What makes a better minibinder for a DUF3107 domain-containing protein

The target is a bacterial DUF3107 domain-containing protein.

Target sequence: MAKETEERERVVLGLKGGGGLPLKLSTADRTRLFDSLEKGDWIDLDDEDGPVRVNCSQVVYVRSESEEHRVGFGLG

Starting binder: MEKYERIIIVFNDGYAVVERNTETKKAKVEYHGPDGSQFELEIDEEVSPDKDEITEIAEEVVEEELERRRG

This is the structural model for those sequences.
Amino acid sequence: MAKETEERERVVLGLKGGGGLPLKLSTADRTRLFDSLEKGDWIDLDDEDGPVRVNCSQVVYVRSESEEHRVGFGLG
Amino acid sequence: MEKYERIIIVFNDGYAVVERNTETKKAKVEYHGPDGSQFELEIDEEVSPDKDEITEIAEEVVEEELERRRG
């Protein structure tokens, strides 16, 4: 039986300065983040490594790294 | 037991790592700029544990330091 705590998914916030900030967020926080991006508001996120506060007007993209590579693995 | 509070704040094309020491109530702000530069600031006054106030102080001190470095 697996523990059904919320799984975190890796995302990368693309910043206006060109940097990327990798975070690991719950599905709920990812949803809230996308909503805040439309509004350009500040949002508080619970990253795996602690709280992160983001000015969404500074974010130019968010790239979610889903587990699309679950079928493939590297060179055997 | 020592305790610290850490918040990462994204602003000004970079981000800041703020670590507040709950014993001394002093905070350190480490700013990471878009060109790969970084600097650390100490806030010599007491810093509130409230996240909104920490965010405002961090933005303020970083912006002031950036202005000093330009002038």
């Amino acid at each position: 039986m697996a523990k059904e705590t919320e799984e975190r998914e890796r995302v990368v916030l693309g910043l206006k300065g060109g940097g990327g900030l990798p975070l690991k967020l719950s599905t709920a926080d990812r949803t809230r983040l996308f909503d805040s991006l439309e509004k350009g508001d500040w949002i508080d996120l619970d990253d795996e490594d602690g709280p992160v506060r983001v000015n969404c007007s500074q974010v130019v993209y968010v790239r979610s790294e889903s587990e699309e590579h679950r079928v493939g693995f590297g060179l055997g | 037991m020592e305790k610290y509070e850490r918040i990462i704040i994204v602003f000004n094309d970079g981000y800041a790592v703020v670590e507040r020491n709950t014993e001394t109530k002093k905070a350190k702000v480490e700013y990471h700029g878009p060109d790969g530069s970084q600097f650390e600031l100490e806030i010599d006054e007491e810093v509130s544990p409230d996240k909104d106030e920490i965010t405002e102080i961090a933005e303020e001190v970083v912006e002031e330091e950036l202005e000093r470095r330009r002038g």

Structures and outcomes alike are computed, so every comparison rests on a prediction and none on an experiment.

1. Q: What does R6→M/D13→N/T55→I do to the starting binder, the first template?
A: It brings a large predicted loss, and the model cannot place the variant reliably. In the template, first-strand R6 hydrogen-bonds to the backbone of target D49, the backbone of loop residue D13 bonds to target Q58, and helical T55 touches target W42 and bonds to target R53. Methionine and isoleucine cannot form side-chain hydrogen bonds, which may contribute.

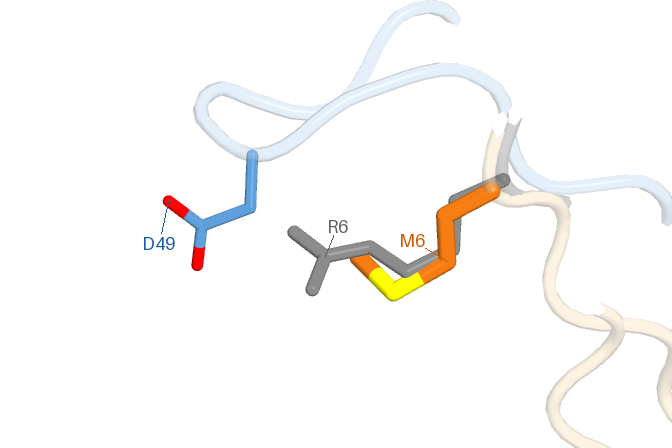
R6→M near target D49, overlaid on the template's pose, with old side chains gray, new ones orange and target residues blue. These views use one predicted model apiece and draw its polar contacts as dashes; only those that persist from model to model count as bonds in the text.

2. Q: How does I8→N/F11→Y, in the first strand, compare?
A: It scores below the template, and its placement is uncertain. Binder I8 pairs its backbone with target P51 and R53 and rests against target V52, while binder F11 only grazes target Q58. Asparagine favors strands less than isoleucine does, so it may loosen this pairing.

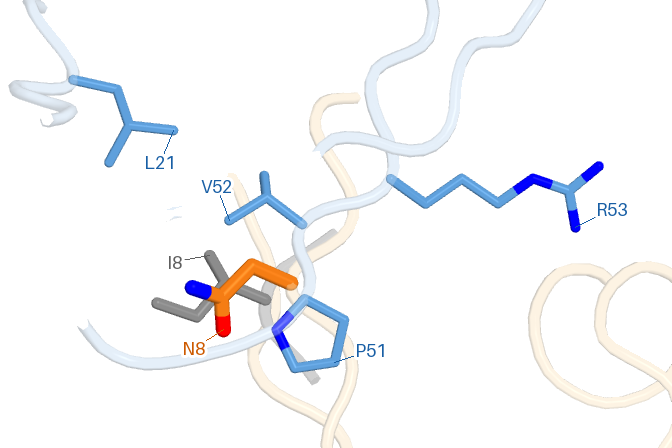
I8→N with target L21, P51, V52 and R53.

3. Q: What follows from V10→S/G14→Q/E59→Q?
A: The variant is expected to be a much weaker binder, with no dependable binding arrangement. Binder V10 nestles against target L15 and V54 and pairs with the target R53 backbone, and small, polar serine probably fills that nonpolar site poorly. The binder's second-strand G14 skims target L15 and its helical E59 touches target W42, so those substitutions could also matter.

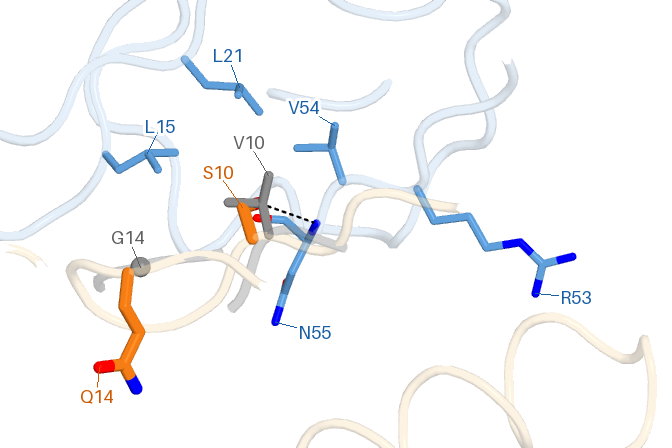
V10→S/G14→Q with target L15, L21, R53, V54 and N55.

4. Q: What about K51→P/E59→R, both in the helix?
A: It scores about level with the template, which stays. The binder shifts: its residue 51 leaves target P51 and R53 for target W42, and its residue 59 loses contact. Binder R6 gains a salt bridge to target D47, while binder V10 leaves target V54 and binder D13 its bond to target Q58. These and other exchanges seem to cancel.

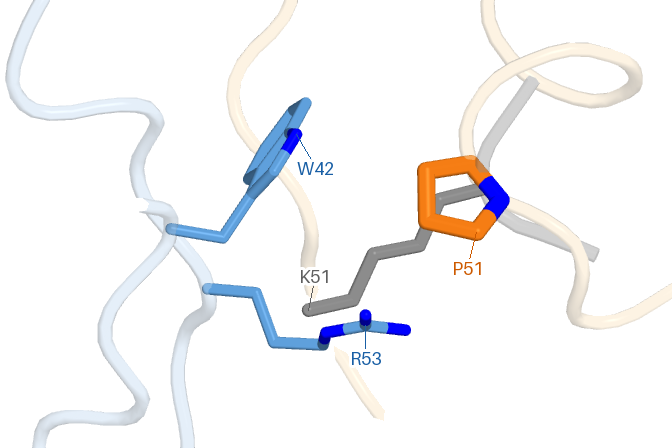
K51→P with target W42 and R53, the old binder overlaid on the new pose.

5. Q: How does I8→W/T55→E fare?
A: It is a far poorer predicted binder, and the model settles on no clear complex. Tryptophan may be too bulky where binder I8 meets target V52 in the paired strand. Glutamate could in principle attract target R53, but it puts a charge where binder T55 lies against target W42.

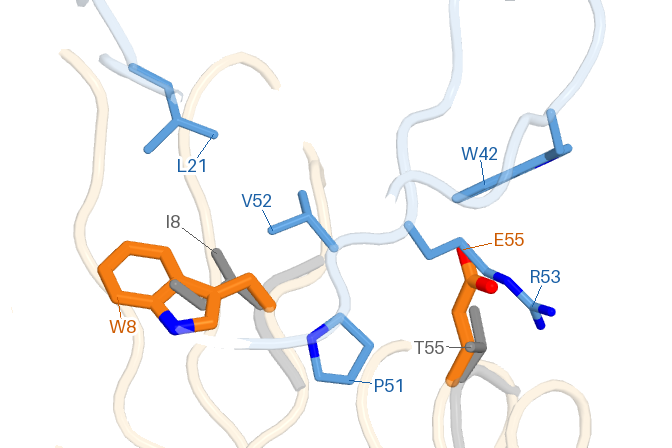
I8→W/T55→E on the template's pose, with target L21, W42, P51, V52 and R53.

6. Q: What is the effect of D13→E/E60→R?
A: The pair is expected to enhance affinity and becomes the template. Binder E13 keeps the loop's backbone bond to target Q58, adds backbone pairing with target G17 and leans on target K16, a lysine that may suit the longer acidic side chain. Helical position 60 has no lasting target contact either way, so the loop is the likelier source, though it is not tested alone.

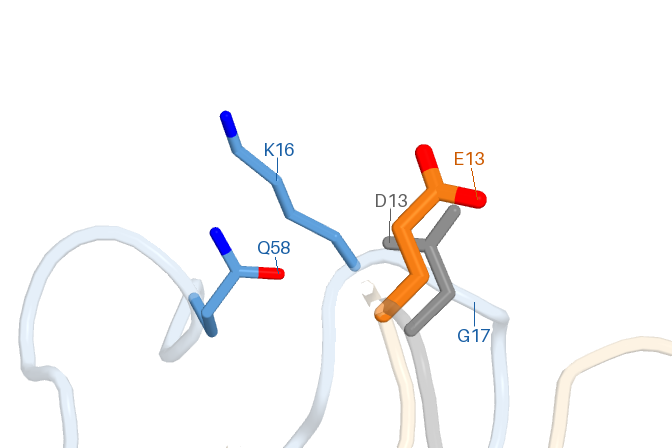
D13→E with target K16, G17 and Q58.

7. Q: What happens with R6→E/I9→E/F11→I along the first strand?
A: The variant scores far below the template and cannot be positioned with confidence. Binder I9 lies against target W42 and R53, binder F11 also meets that tryptophan, and binder R6 brushes target D49. The substitutions may disturb the nonpolar cover of the tryptophan and set like charges together near the aspartate.

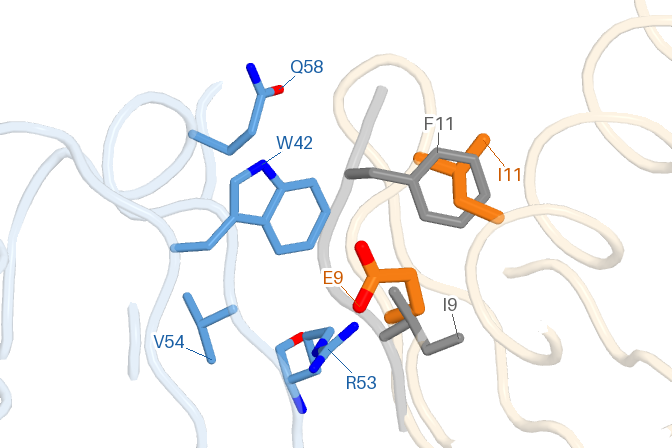
I9→E/F11→I on the template's pose, with target W42, R53, V54 and Q58.

8. Q: Where does E2→P/I8→T/S37→V/D50→S leave the design?
A: It gives a predicted gain, and all four substitutions pass into the template. Binder T8 keeps the pairing with target P51 and R53 and the contact with target V52, plausibly because threonine shares isoleucine's strand-favoring branched shape. Binder positions 2 and 50, in loops, and 37, in the fourth strand, make no persistent target contact. The contacts do not explain the gain.

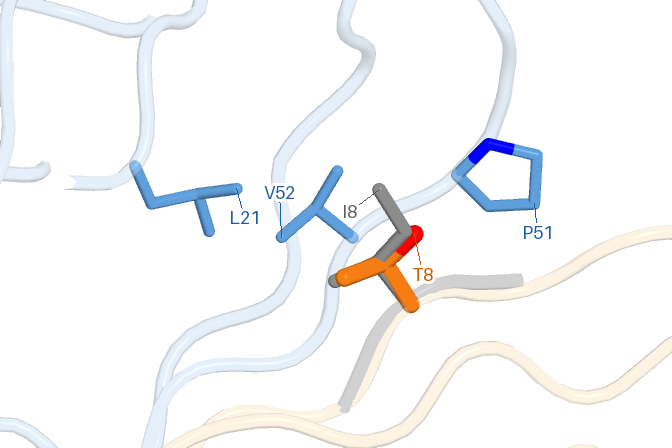
I8→T with target L21, P51 and V52.

9. Q: How does E13→Q/Y15→L/P34→V/E59→Q perform?
A: It is expected to be a weaker binder. Binder Q13 retains target K16 and Q58 but loses the backbone bond to target G17, a possible cause. In the binder's third strand, V34 adds target L15 and G18 to proline's contact with target G17, evidently without compensating. Binder positions 15 and 59 still touch target L21 and W42, respectively.

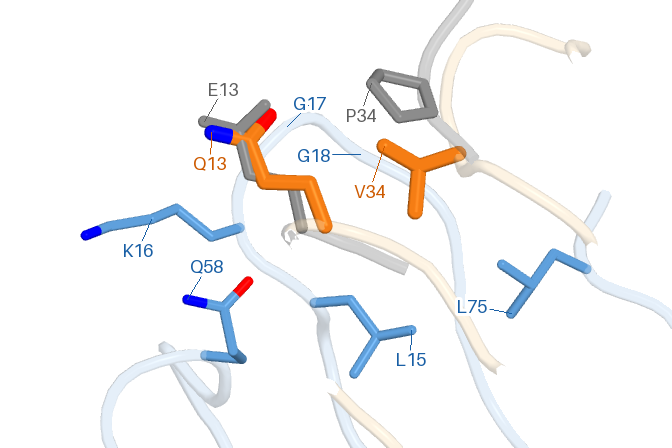
E13→Q/P34→V with target L15, K16, G17, G18 and Q58.

10. Q: What comes of E13→G/Y15→W?
A: Predicted affinity is essentially unchanged, and the template stays. Binder G13 no longer touches target K16 but keeps the backbone bonds to target G17 and Q58. The larger ring of second-strand W15 reaches target L15 as well as L21. Either the added nonpolar contact offsets the loss, or the loop's backbone matters more than its side chain.

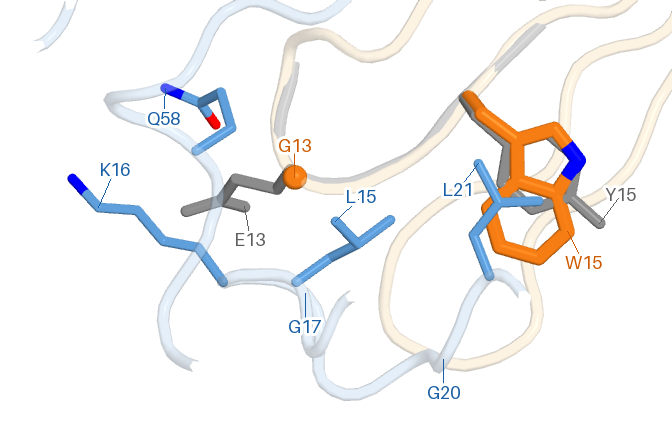
E13→G/Y15→W with target L15, K16, G17, L21 and Q58.

11. Q: What does I7→Y/I43→V/K51→I change?
A: It yields a better predicted binder, which becomes the template. Binder I51 lies against target R53, where lysine made a backbone hydrogen bond, and removing a positive charge beside that arginine may help. First-strand Y7 maintains the contact with target P51, and fourth-strand V43 stays off the interface. The gain comes even though binder I9 and E59 ease away from target W42 and binder T55 loses its bond to target R53.

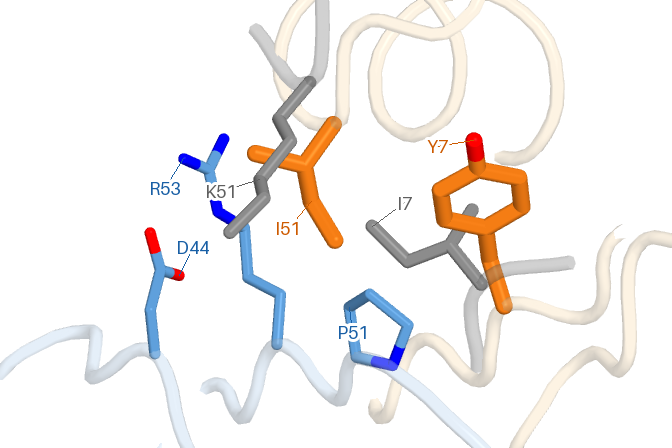
K51→I/I7→Y with target D44, P51 and R53.

12. Q: How does E13→P/P34→L/I51→V measure up?
A: It is expected to reduce affinity. Binder P13 gives up target K16, G17 and Q58, although neighboring binder N12 now touches that glutamine. Proline lacks a backbone hydrogen to donate and restricts loop shape, making it the likeliest cause. Binder L34 still meets target G17, and binder V51 still meets target R53.

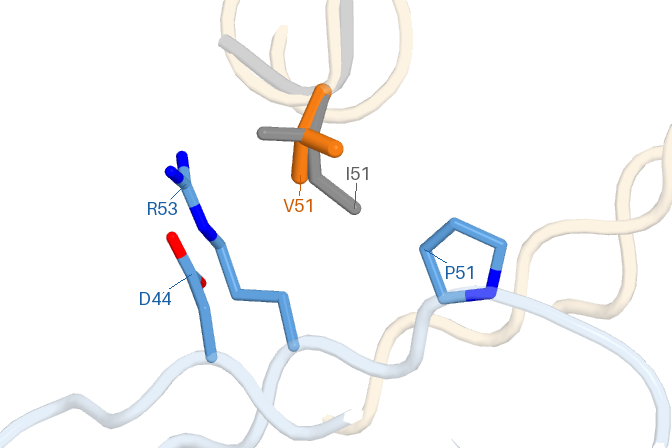
I51→V with target D44, P51 and R53.

13. Q: What is predicted for Y7→E/F11→N/Y15→H/I51→T?
A: The variant scores well below the template. Binder N11 gains a hydrogen bond to target N55, binder T51 gains a backbone bond to target R53, and binder E7 still touches target P51. However, binder H15 loses target L15 and binder T8 loses target L21. The new polar bonds apparently do not repay the thinner cover over these leucines.

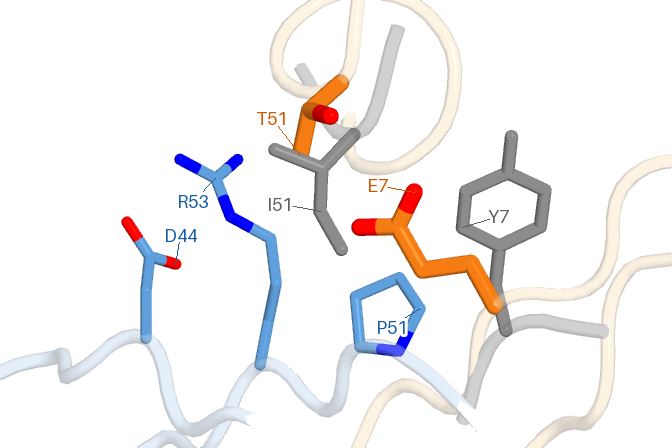
I51→T/Y7→E with target D44, P51 and R53.

14. Q: What results from E13→D/H32→N/S48→P/E59→Q?
A: The result is a predicted loss. Binder D13 keeps the bonds to target G17 and Q58, but the shorter side chain no longer reaches target K16. Binder positions 32, in the third strand, and 48, in a loop, make no regular target contact, and 59 remains marginal at target W42. Since glycine also lost the lysine contact in trial 10 without a net penalty, the contacts explain this only partly.

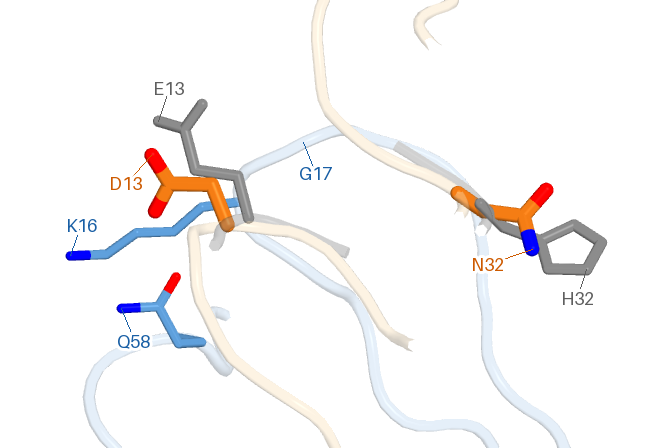
E13→D/H32→N with target K16, G17 and Q58.

15. Q: And R6→K/E13→D?
A: This is a poorer predicted binder. Binder K6 forms a salt bridge with target D49, which arginine only brushed. Binder D13 keeps its bond to target Q58 but loses both target K16 and G17. Together with trials 6 and 14, this suggests that glutamate suits the loop better than aspartate.

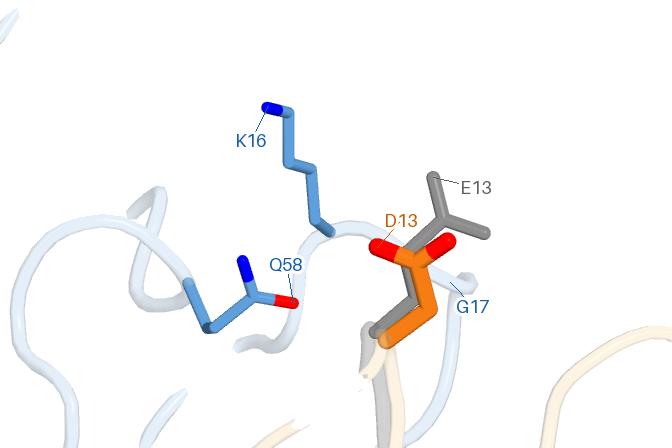
E13→D with target K16, G17 and Q58.

16. Q: What does I9→F/F11→L/Y15→M/E59→W do?
A: It is expected to reduce affinity sharply. Binder F9 settles against target R53 and binder L11 remains peripheral, while binder M15 loses target L15 and binder W59 finds no stable contact. Binder T55 regains its bond to target R53 but leaves target W42. Reduced packing on the target's leucine and tryptophan may be responsible.

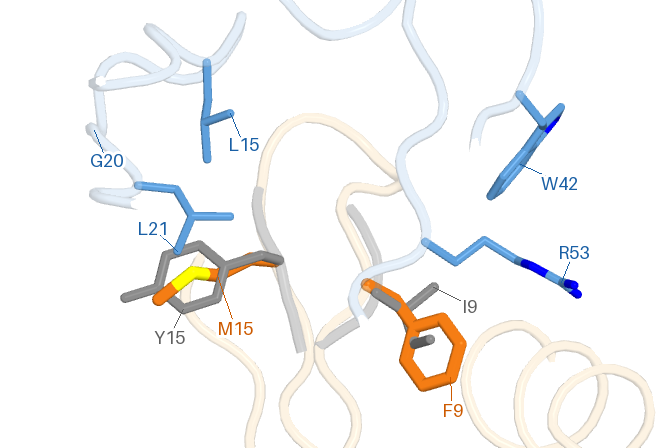
Y15→M/I9→F with target L15, L21, W42 and R53.

17. Q: How does V10→L/I51→A turn out?
A: It brings a large predicted loss. Binder L10 preserves the backbone pairing with target R53 and N55 and adds target L21 to its contacts with target L15 and V54, while binder A51 all but loses target R53. Leucine may crowd a site sized for valine, or alanine may be too small to support the arginine. The pair cannot separate these explanations.

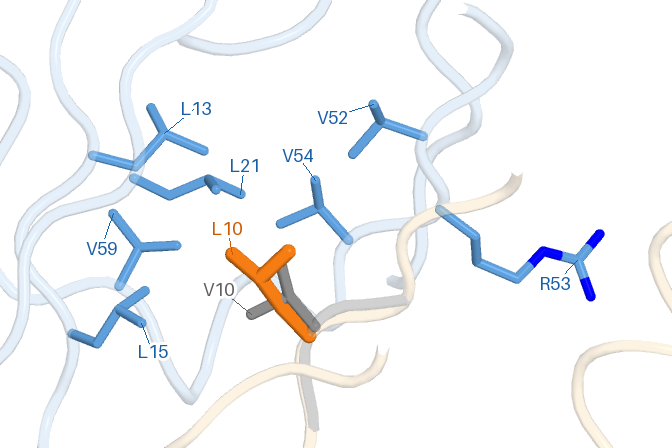
V10→L with target L15, L21, R53 and V54.

18. Q: What about F11→Y/E13→H/Y15→E/P34→K?
A: It is expected to be a far weaker binder, with no trustworthy placement. Binder F11 is peripheral, but binder Y15 covers target L15 and L21, where glutamate's charge would probably fit badly. Histidine and lysine also replace the binder's E13 and P34, both of which meet the target loop at G17.

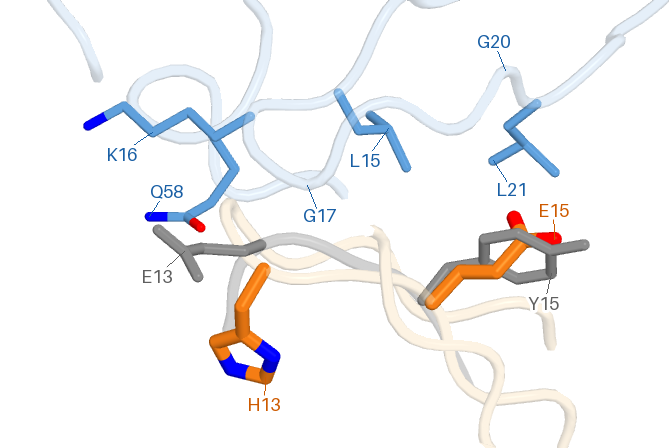
E13→H/Y15→E on the template's pose, with target L15, K16, G17, L21 and Q58.

19. Q: Does E5→D/K26→R alter the prediction?
A: It scores about the same, and the template stays. Both substitutions conserve charge, in the binder's first and third strands, and neither position makes sustained contact with the target.

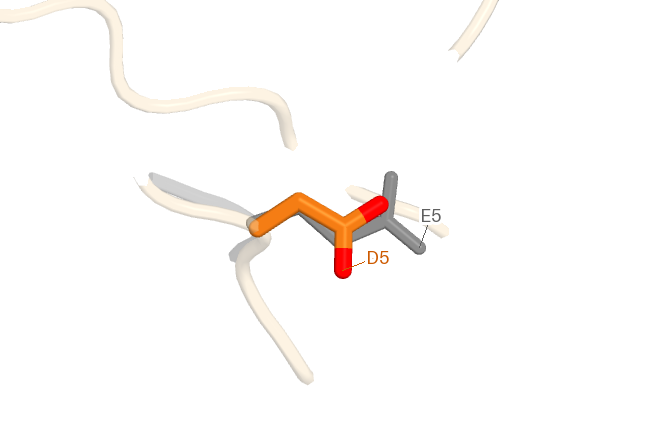
E5→D, with no target residue close enough to be drawn.

The best design is the template from trial 11, which carries the substitutions from trials 6, 8 and 11. It scores far above the start, and its interface is predicted with confidence.

Final binder: MPKYERYTIVFNEGYAVVERNTETKKAKVEYHGPDGVQFELEVDEEVSPSIDEITEIAERVVEEELERRRG

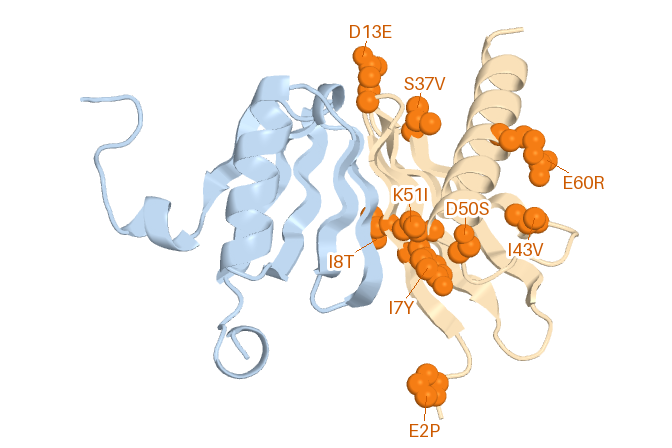
The final complex, with the target pale blue, the binder pale orange and side chains that differ from the start as orange spheres.

Because substitutions come in groups, preferences at single positions are inferences. The predictions favor a binder strand that pairs with target P51, R53 and N55, with compact, branched T8 and V10 against target L21, V52, L15 and V54, and Y7 against target P51. They favor glutamate at binder position 13, touching target K16 while its backbone bonds to target G17 and Q58, with binder P34 alongside. A large aromatic at binder position 15, tyrosine or tryptophan, covers target L15 and L21. From the binder's helix, I51 supplies nonpolar bulk against target R53, D52 forms a salt bridge with it, and T55 touches both it and target W42.

The predictions disfavor variants with asparagine or tryptophan at binder position 8, serine or leucine at 10, proline or aspartate at 13, and smaller side chains at 15 or in place of I51. They also suggest avoiding new charges against the target's nonpolar surface, and giving up existing packing for an extra hydrogen bond or salt bridge.